The binder in these notes covers a patch of its target built mostly from loops, with a few strand and helix residues at its edges. The target is an N-acetylmuramoyl-L-alanine amidase family protein from Clostridia, and the sequence shown may be one domain of it. Enzymes of this family cut the link between sugar and peptide in bacterial cell walls. The structures here are modelled, and every change in binding is a computer's prediction, not a laboratory observation.

Target sequence: MAKWLIDPGHGGVDSGATYKGRRECDDVLKLSLRVGELLKNNNENVYYTRSIDTTISLAERSNKENNGDYDYFISIHRNAYQPEIVKGFEIHVYANGGIAEQLANKVNSKVVKNGFVNRGIKISNFHVLRETKSPAILVEVGFIDNTSDNKIFDSKFEQIAQSIVKGCLLQIGKSISITSNSLNNNEVYYRCVVGSFKEKRNAEVRKAELISKGYKDTFIEVYKGK

The binder is a minibinder of 81 residues, and two of its helices do nearly all the work.

Starting binder sequence: MSEEIEKYFKELLDESIEDLVAIFEELGIKDRKEKEKHAKYALKEFKRRLRMIGDGDEEDDKEARKKRYNLMQARIAKLLK

Helix 1 of the binder lies over one side of the patch. Its E4 hydrogen-bonds to the target's Y94, I5 packs against R130, Y8 rests on S124 and N125, and I23 meets Y81 and I85. Helix 2 crosses the rest. H38 holds Q82, Y41 covers P83, and E45 lies against A80 and Y81. Further along, R48 forms a salt bridge with E24, R49 hydrogen-bonds to N79 and packs on F126, and M52 sits among H77, F126 and L138. At the helix end, the backbones of M52 and I53 bond to that of H127, while I53 and G54 also make backbone hydrogen bonds to R130. The patch is therefore mixed: greasy in places, polar or charged in others. This starting design is the first incumbent.

Trial 1: E4L and Y41V

This trial makes two swaps in the binder, E4L in helix 1 and Y41V in helix 2. Predicted binding is greatly reduced, and the incumbent stays. In the incumbent, E4 hydrogen-bonds to the target's Y94 and Y41 packs on P83. The model finds no reliable placement for the variant, so there are no new contacts to compare. Leucine cannot replace the hydrogen bond, and valine offers P83 a smaller surface than tyrosine; either loss may contribute, and the pair does not separate them.

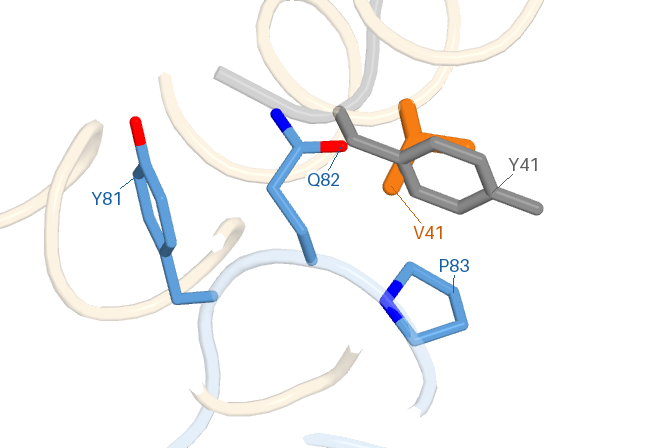
Close-up of Y41V laid onto the earlier design's pose, with the old side chain in gray, the new one in orange and the target's Y81, Q82 and P83 in blue. Each close-up shows one of several predicted models, with close polar atoms joined by dashes; only those that persist from model to model count as bonds in the text.

Trial 2: Y41R and M52S

Both swaps here are in helix 2: Y41R near its middle and M52S near its end. The variant is far inferior by the score, so the incumbent is kept. Y41 covers P83 on the target, while M52 packs on H77, F126 and L138 and shares a backbone hydrogen bond with H127. With the swaps in place, the predicted complex is too uncertain to read. Serine is small and polar, so it probably fills the space beside F126 and L138 poorly. Arginine also replaces an aromatic ring at P83, and the trial cannot say which swap matters more.

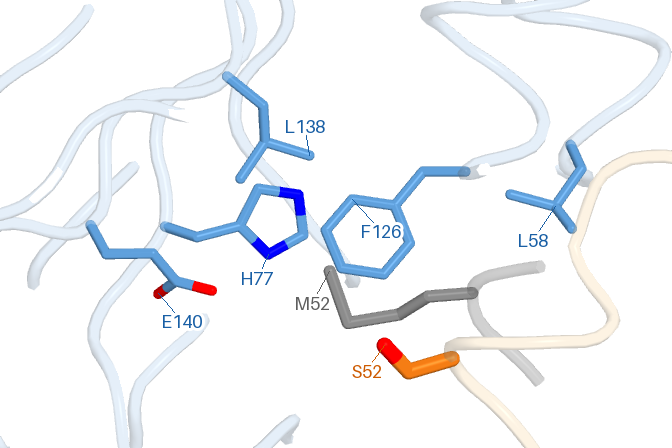
Close-up of M52S laid onto the earlier design's pose, beside the target's L58, H77, F126, L138 and E140.

Trial 3: A42Y and R49M

A42Y puts a large ring in the middle of helix 2, and R49M removes a positive charge two turns later. Predicted affinity falls sharply; the incumbent holds its place. A42 only grazes the target's Q82, whereas R49 hydrogen-bonds to N79 and packs on F126. The variant yields no trustworthy pose. Methionine could still offer F126 a greasy surface, but it cannot replace arginine's hydrogen bond to N79, which is one plausible reason for the drop. The added bulk of Y42 may be another.

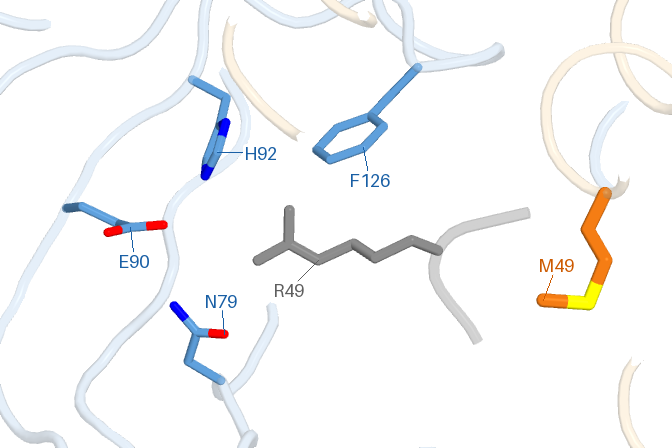
Close-up of R49M laid onto the earlier design's pose, with the target's N79, E90, H92 and F126.

Trial 4: M52F

M52F is a single swap, trading a flexible greasy side chain near the end of helix 2 for a rigid aromatic one. It is expected to hurt binding badly, and the incumbent remains. M52 packs on the target's H77, F126 and L138, and its backbone hydrogen-bonds to that of H127. For F52, the model cannot settle on a docked arrangement. Since phenylalanine is also greasy, loss of greasiness is not the likely problem; its bulkier, stiffer ring may simply fit this site less well.

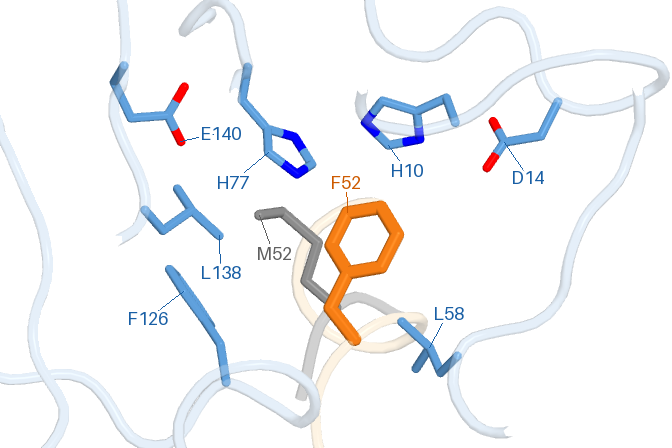
Close-up of M52F laid onto the earlier design's pose, with the target's H10, D14, L58, H77, F126, L138 and E140.

Trial 5: R49T

R49T, made alone, shortens a long, charged side chain in helix 2 to a small polar one. By the score it is much inferior, leaving the incumbent as it was. R49 reaches the target's N79 with a hydrogen bond and also packs on F126. No dependable complex is predicted with T49. Threonine can form hydrogen bonds, but it is shorter and uncharged, so it probably cannot do both of arginine's jobs. Because nothing else changes, this drop belongs to position 49.

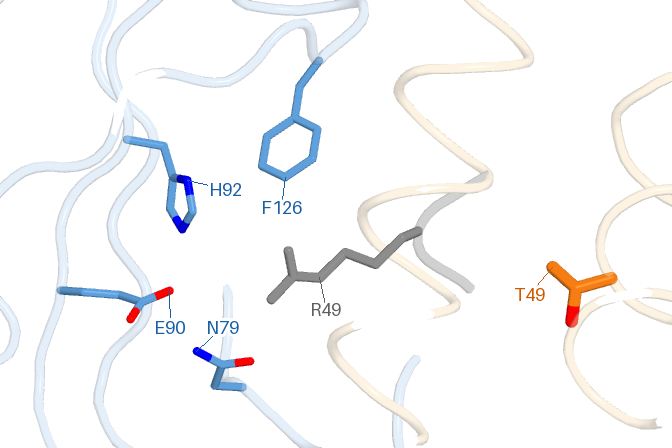
Close-up of R49T laid onto the earlier design's pose, with the target's N79, E90, H92 and F126.

Trial 6: R48A and I53T

R48A trims a charged residue of helix 2 to a methyl group, and I53T makes a greasy residue near the helix end more polar. Together they cut predicted binding heavily, and neither is carried forward. R48 packs on the target's A17 and forms a salt bridge with E24. I53 packs on F126 and makes backbone hydrogen bonds to H127 and R130. The variant's pose is too doubtful to show what remains. Alanine certainly cannot form the salt bridge, which may account for part of the loss; I53T may account for some too.

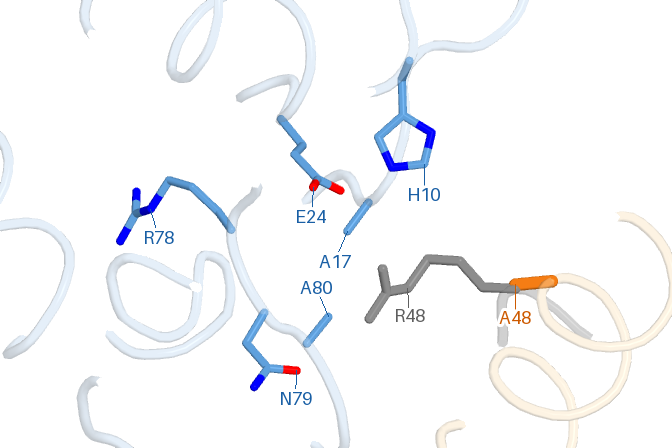
Close-up of R48A laid onto the earlier design's pose, with the target's H10, A17, E24, R78, N79 and A80.

Trial 7: R49P and D55A

R49P places a proline within helix 2, and D55A removes a negative charge from the loop that follows. The pair is expected to hurt severely, so the incumbent stands. R49 hydrogen-bonds to N79 and packs on F126, while D55 lies only at the margin of the target's R130. The model gives no confident view of the new complex. Proline loses the arginine contacts and also tends to break helices, so it is the likelier cause, though D55A is not cleared.

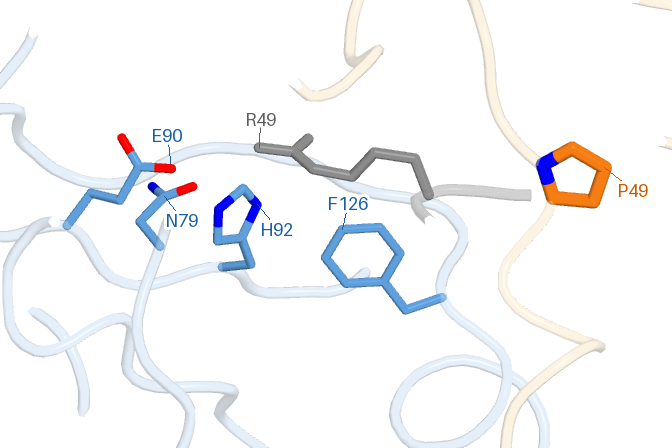
Close-up of R49P laid onto the earlier design's pose, with the target's N79, E90, H92 and F126.

Trial 8: R49L and I53N

In helix 2, R49L turns a charged residue greasy, and I53N turns a greasy residue polar. Predicted affinity drops a long way, and the incumbent is retained. R49 bonds to the target's N79 and packs on F126; I53 also packs on F126, with backbone hydrogen bonds to H127 and R130. How the variant would sit on the target is left unresolved. Leucine cannot make arginine's hydrogen bond, and asparagine is a poorer greasy partner for F126. Both are reasonable suspects, and the trial does not choose between them.

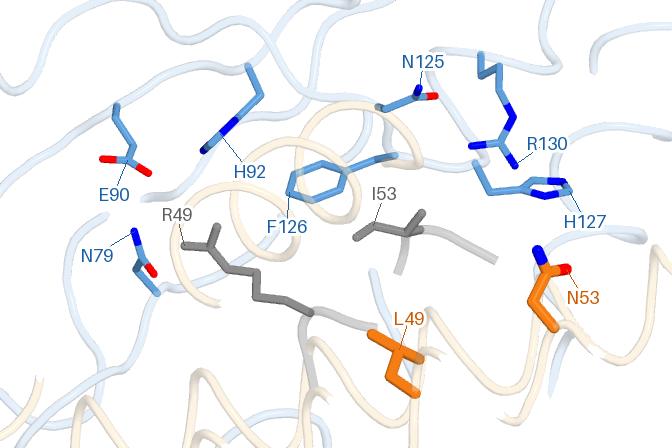
Close-up of I53N and R49L laid onto the earlier design's pose, with the target's N79, E90, H92, N125, F126, H127 and R130.

Trial 9: H38Y

H38Y is a single swap near the start of helix 2, from one ring-bearing side chain to a larger one. It is expected to help, and the variant becomes the new incumbent. H38 packs on the target's Q82 and bonds to it through both side chain and backbone. Y38 gives up the side-chain hydrogen bond, keeps the backbone one, and packs on I85 as well as Q82. The larger aromatic surface probably repays the lost bond. Elsewhere, E4 gains contacts with N125 and G54 a backbone hydrogen bond to H127, while E45 loses A80 and I53 its backbone bond to H127.

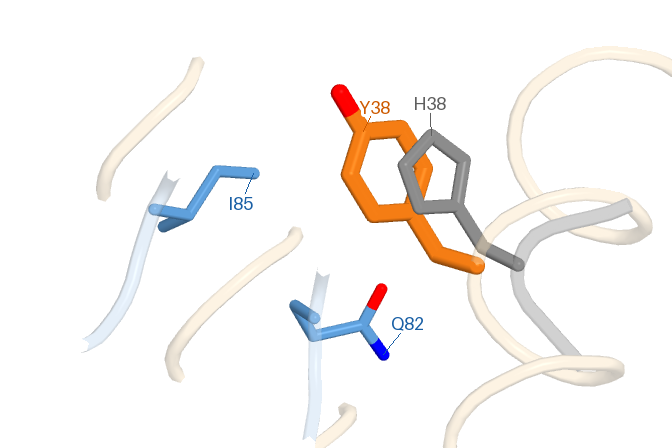
Close-up of H38Y, with the target's Q82 and I85.

Trial 10: S16N and Y38D

S16N enlarges a small polar residue in helix 1, and Y38D puts a short, negatively charged side chain in helix 2. Predicted binding is far worse than the incumbent's, so Y38 stays. S16 only brushes the target's Y81. Y38 packs on Q82 and I85 and has a backbone hydrogen bond to Q82. The variant has no pose firm enough to interpret. Aspartate lacks the ring and brings charge near greasy I85, a likely reason for the fall, although S16N is changed at the same time.

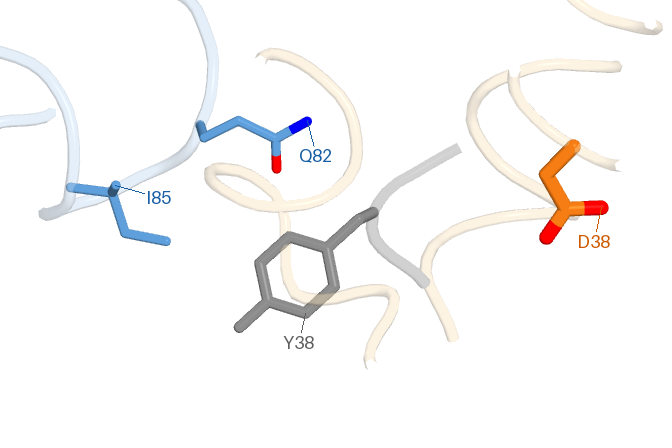
Close-up of Y38D laid onto the earlier design's pose, with the target's Q82 and I85.

Trial 11: I23F and E45A

I23F adds an aromatic ring to helix 1, and E45A removes a charged group from helix 2. The pair is superior by the score, and both swaps enter the incumbent. Before the change, I23 has only a slight contact with the target's I85; F23 packs on Q82, I85 and V86. Position 45 rests on Y81 both before and after, so alanine keeps that contact without the charge. The broader contact of F23 is the clearest gain, but the trial does not isolate it. Y8 also gains R130, E11 bonds to N125 and D55 to the backbone of L58, while E4 loses its bonds to Y94 and N125.

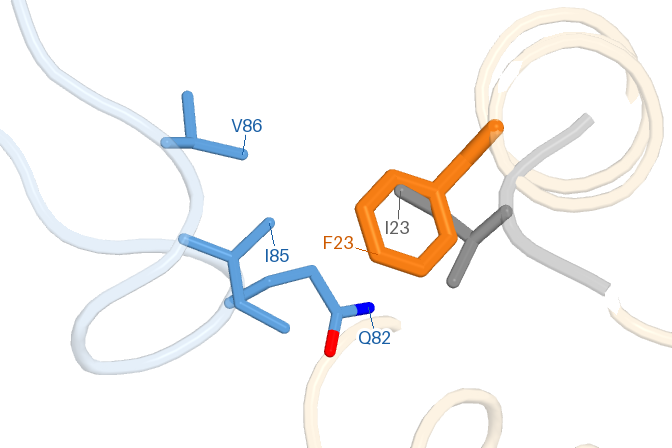
Close-up of I23F, with the target's Q82, I85 and V86.

Trial 12: A45F and R49Q

A45F and R49Q both fall in helix 2, one adding a large ring and the other replacing a charge with a neutral amide. Predicted affinity falls steeply, and the incumbent is unchanged. A45 packs on the target's Y81. In this incumbent, R49 has a salt bridge with E90 besides its hydrogen bond to N79 and its packing on F126. The model offers no reliable variant complex. Glutamine is polar but uncharged, so it cannot keep the salt bridge; the bulk of F45 could also be at fault.

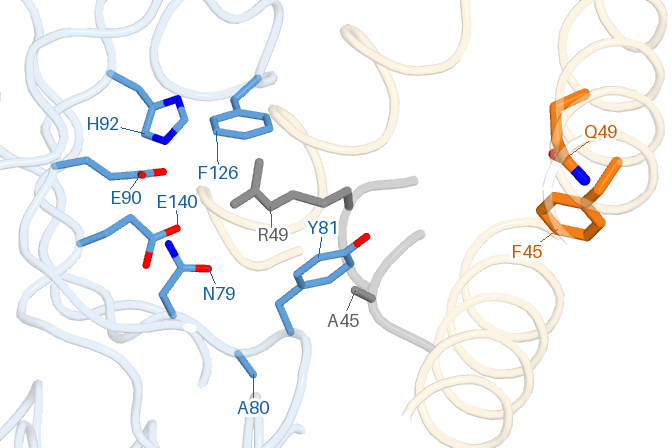
Close-up of R49Q and A45F laid onto the earlier design's pose, with the target's N79, A80, Y81, E90, H92, F126 and E140.

Trial 13: R51G

R51G strips the whole side chain from a residue late in helix 2. This one swap is far inferior by the score, so R51 is kept. The contacts do not explain so large a loss, because R51 makes only a marginal approach to the target's L58. The new complex cannot be placed with confidence either. Glycine is flexible and tends to weaken helices, so the harm may come through the binder's own shape.

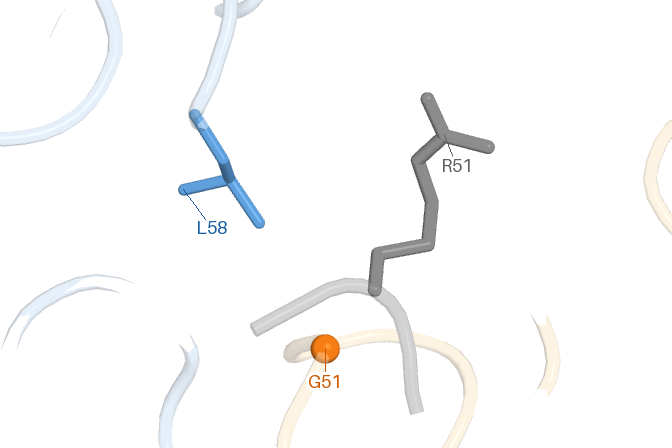
Close-up of R51G laid onto the earlier design's pose, with the target's L58.

Trial 14: L27E

L27E exchanges a greasy residue near the end of helix 1 for a negatively charged one. Predicted binding is essentially unchanged, and the incumbent is kept. L27 scarcely meets the target's I85, while E27 packs on it. Other contacts shift in both directions: R48 gains a salt bridge with E140 and I53 packs on N125 and F126, but Y8 loses R130, E11 loses N125 and D55 loses L58. These gains and losses may roughly cancel.

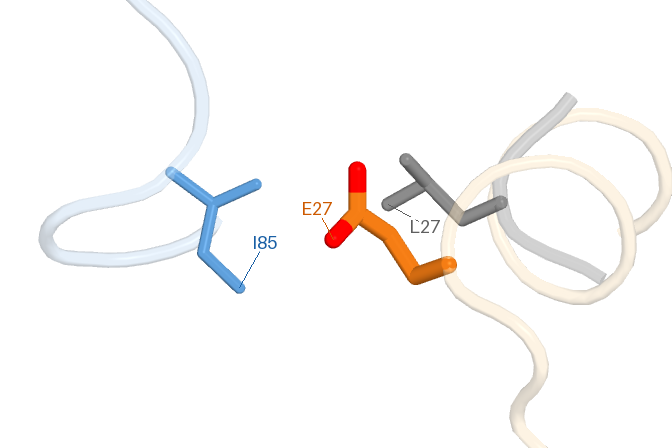
Close-up of L27E, with the target's I85.

Trial 15: D19G and F23R

D19G and F23R both alter helix 1, the first removing a charged side chain and the second replacing a ring with a long, positive one. Predicted binding is strongly reduced, and the incumbent keeps F23. Here the contacts can be compared: F23 packs on the target's Q82, I85 and V86, while R23 packs on I85 alone. Position 19 stays at the fringe of Y81 either way. A charged side chain probably suits the greasy pair I85 and V86 less well than a ring. Y8 gains S124 but loses R130, and E11 loses its bond to N125.

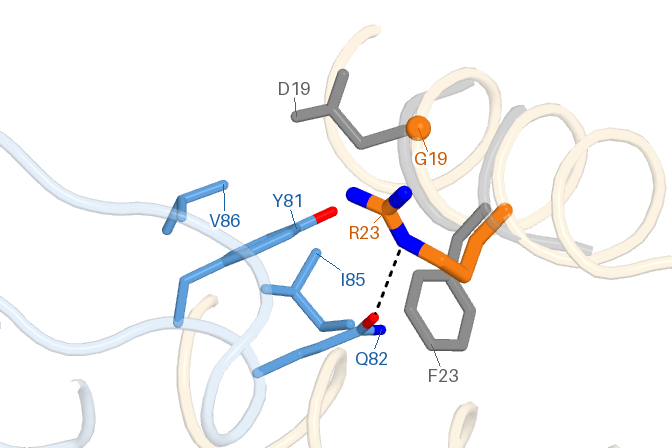
Close-up of F23R and D19G, with the old binder laid onto the new pose and the target's Y81, Q82, I85 and V86 shown.

The final design

The best design is the incumbent from trial 11. It carries H38Y, I23F and E45A, and its predicted binding is much improved over the start.

Final binder sequence: MSEEIEKYFKELLDESIEDLVAFFEELGIKDRKEKEKYAKYALKAFKRRLRMIGDGDEEDDKEARKKRYNLMQARIAKLLK

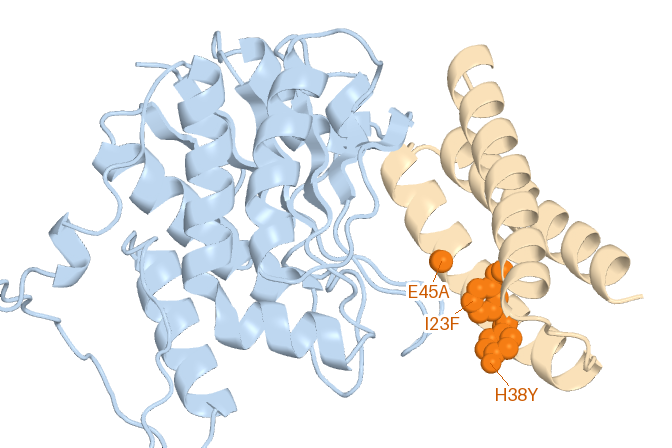
The whole final complex, with the target in pale blue, the binder in pale orange and the side chains that differ from the start as orange spheres.

What this target wants from a binder

The predictions favor aromatic side chains over the target's Q82, I85 and V86. Tyrosine at binder position 38 helps when swapped in alone, and phenylalanine at 23 belongs to a helpful pair; the charged replacements at both positions come with large losses, though each has a partner swap. Beside Y81, position 45 seems to suit a small, uncharged alanine, but neither trial there isolates it.

Position 49 calls for arginine, which serves N79, F126 and, in the final design, E90. Threonine alone is predicted to be much worse, and methionine, proline, leucine and glutamine all fail in pairs. Position 52 favors methionine's flexible, greasy chain against H77, F126 and L138: phenylalanine fails alone and serine in a pair. The evidence for keeping Y41 on P83, R48 near A17 and I53 near R130 is weaker, since their swaps are only tested in company.

The predictions advise against glycine at 51, even though that residue hardly meets the target. Position 27 looks tolerant, at least of glutamate. In short, they favor rings over the I85 side, arginine at 49, methionine at 52 and an undisturbed second helix.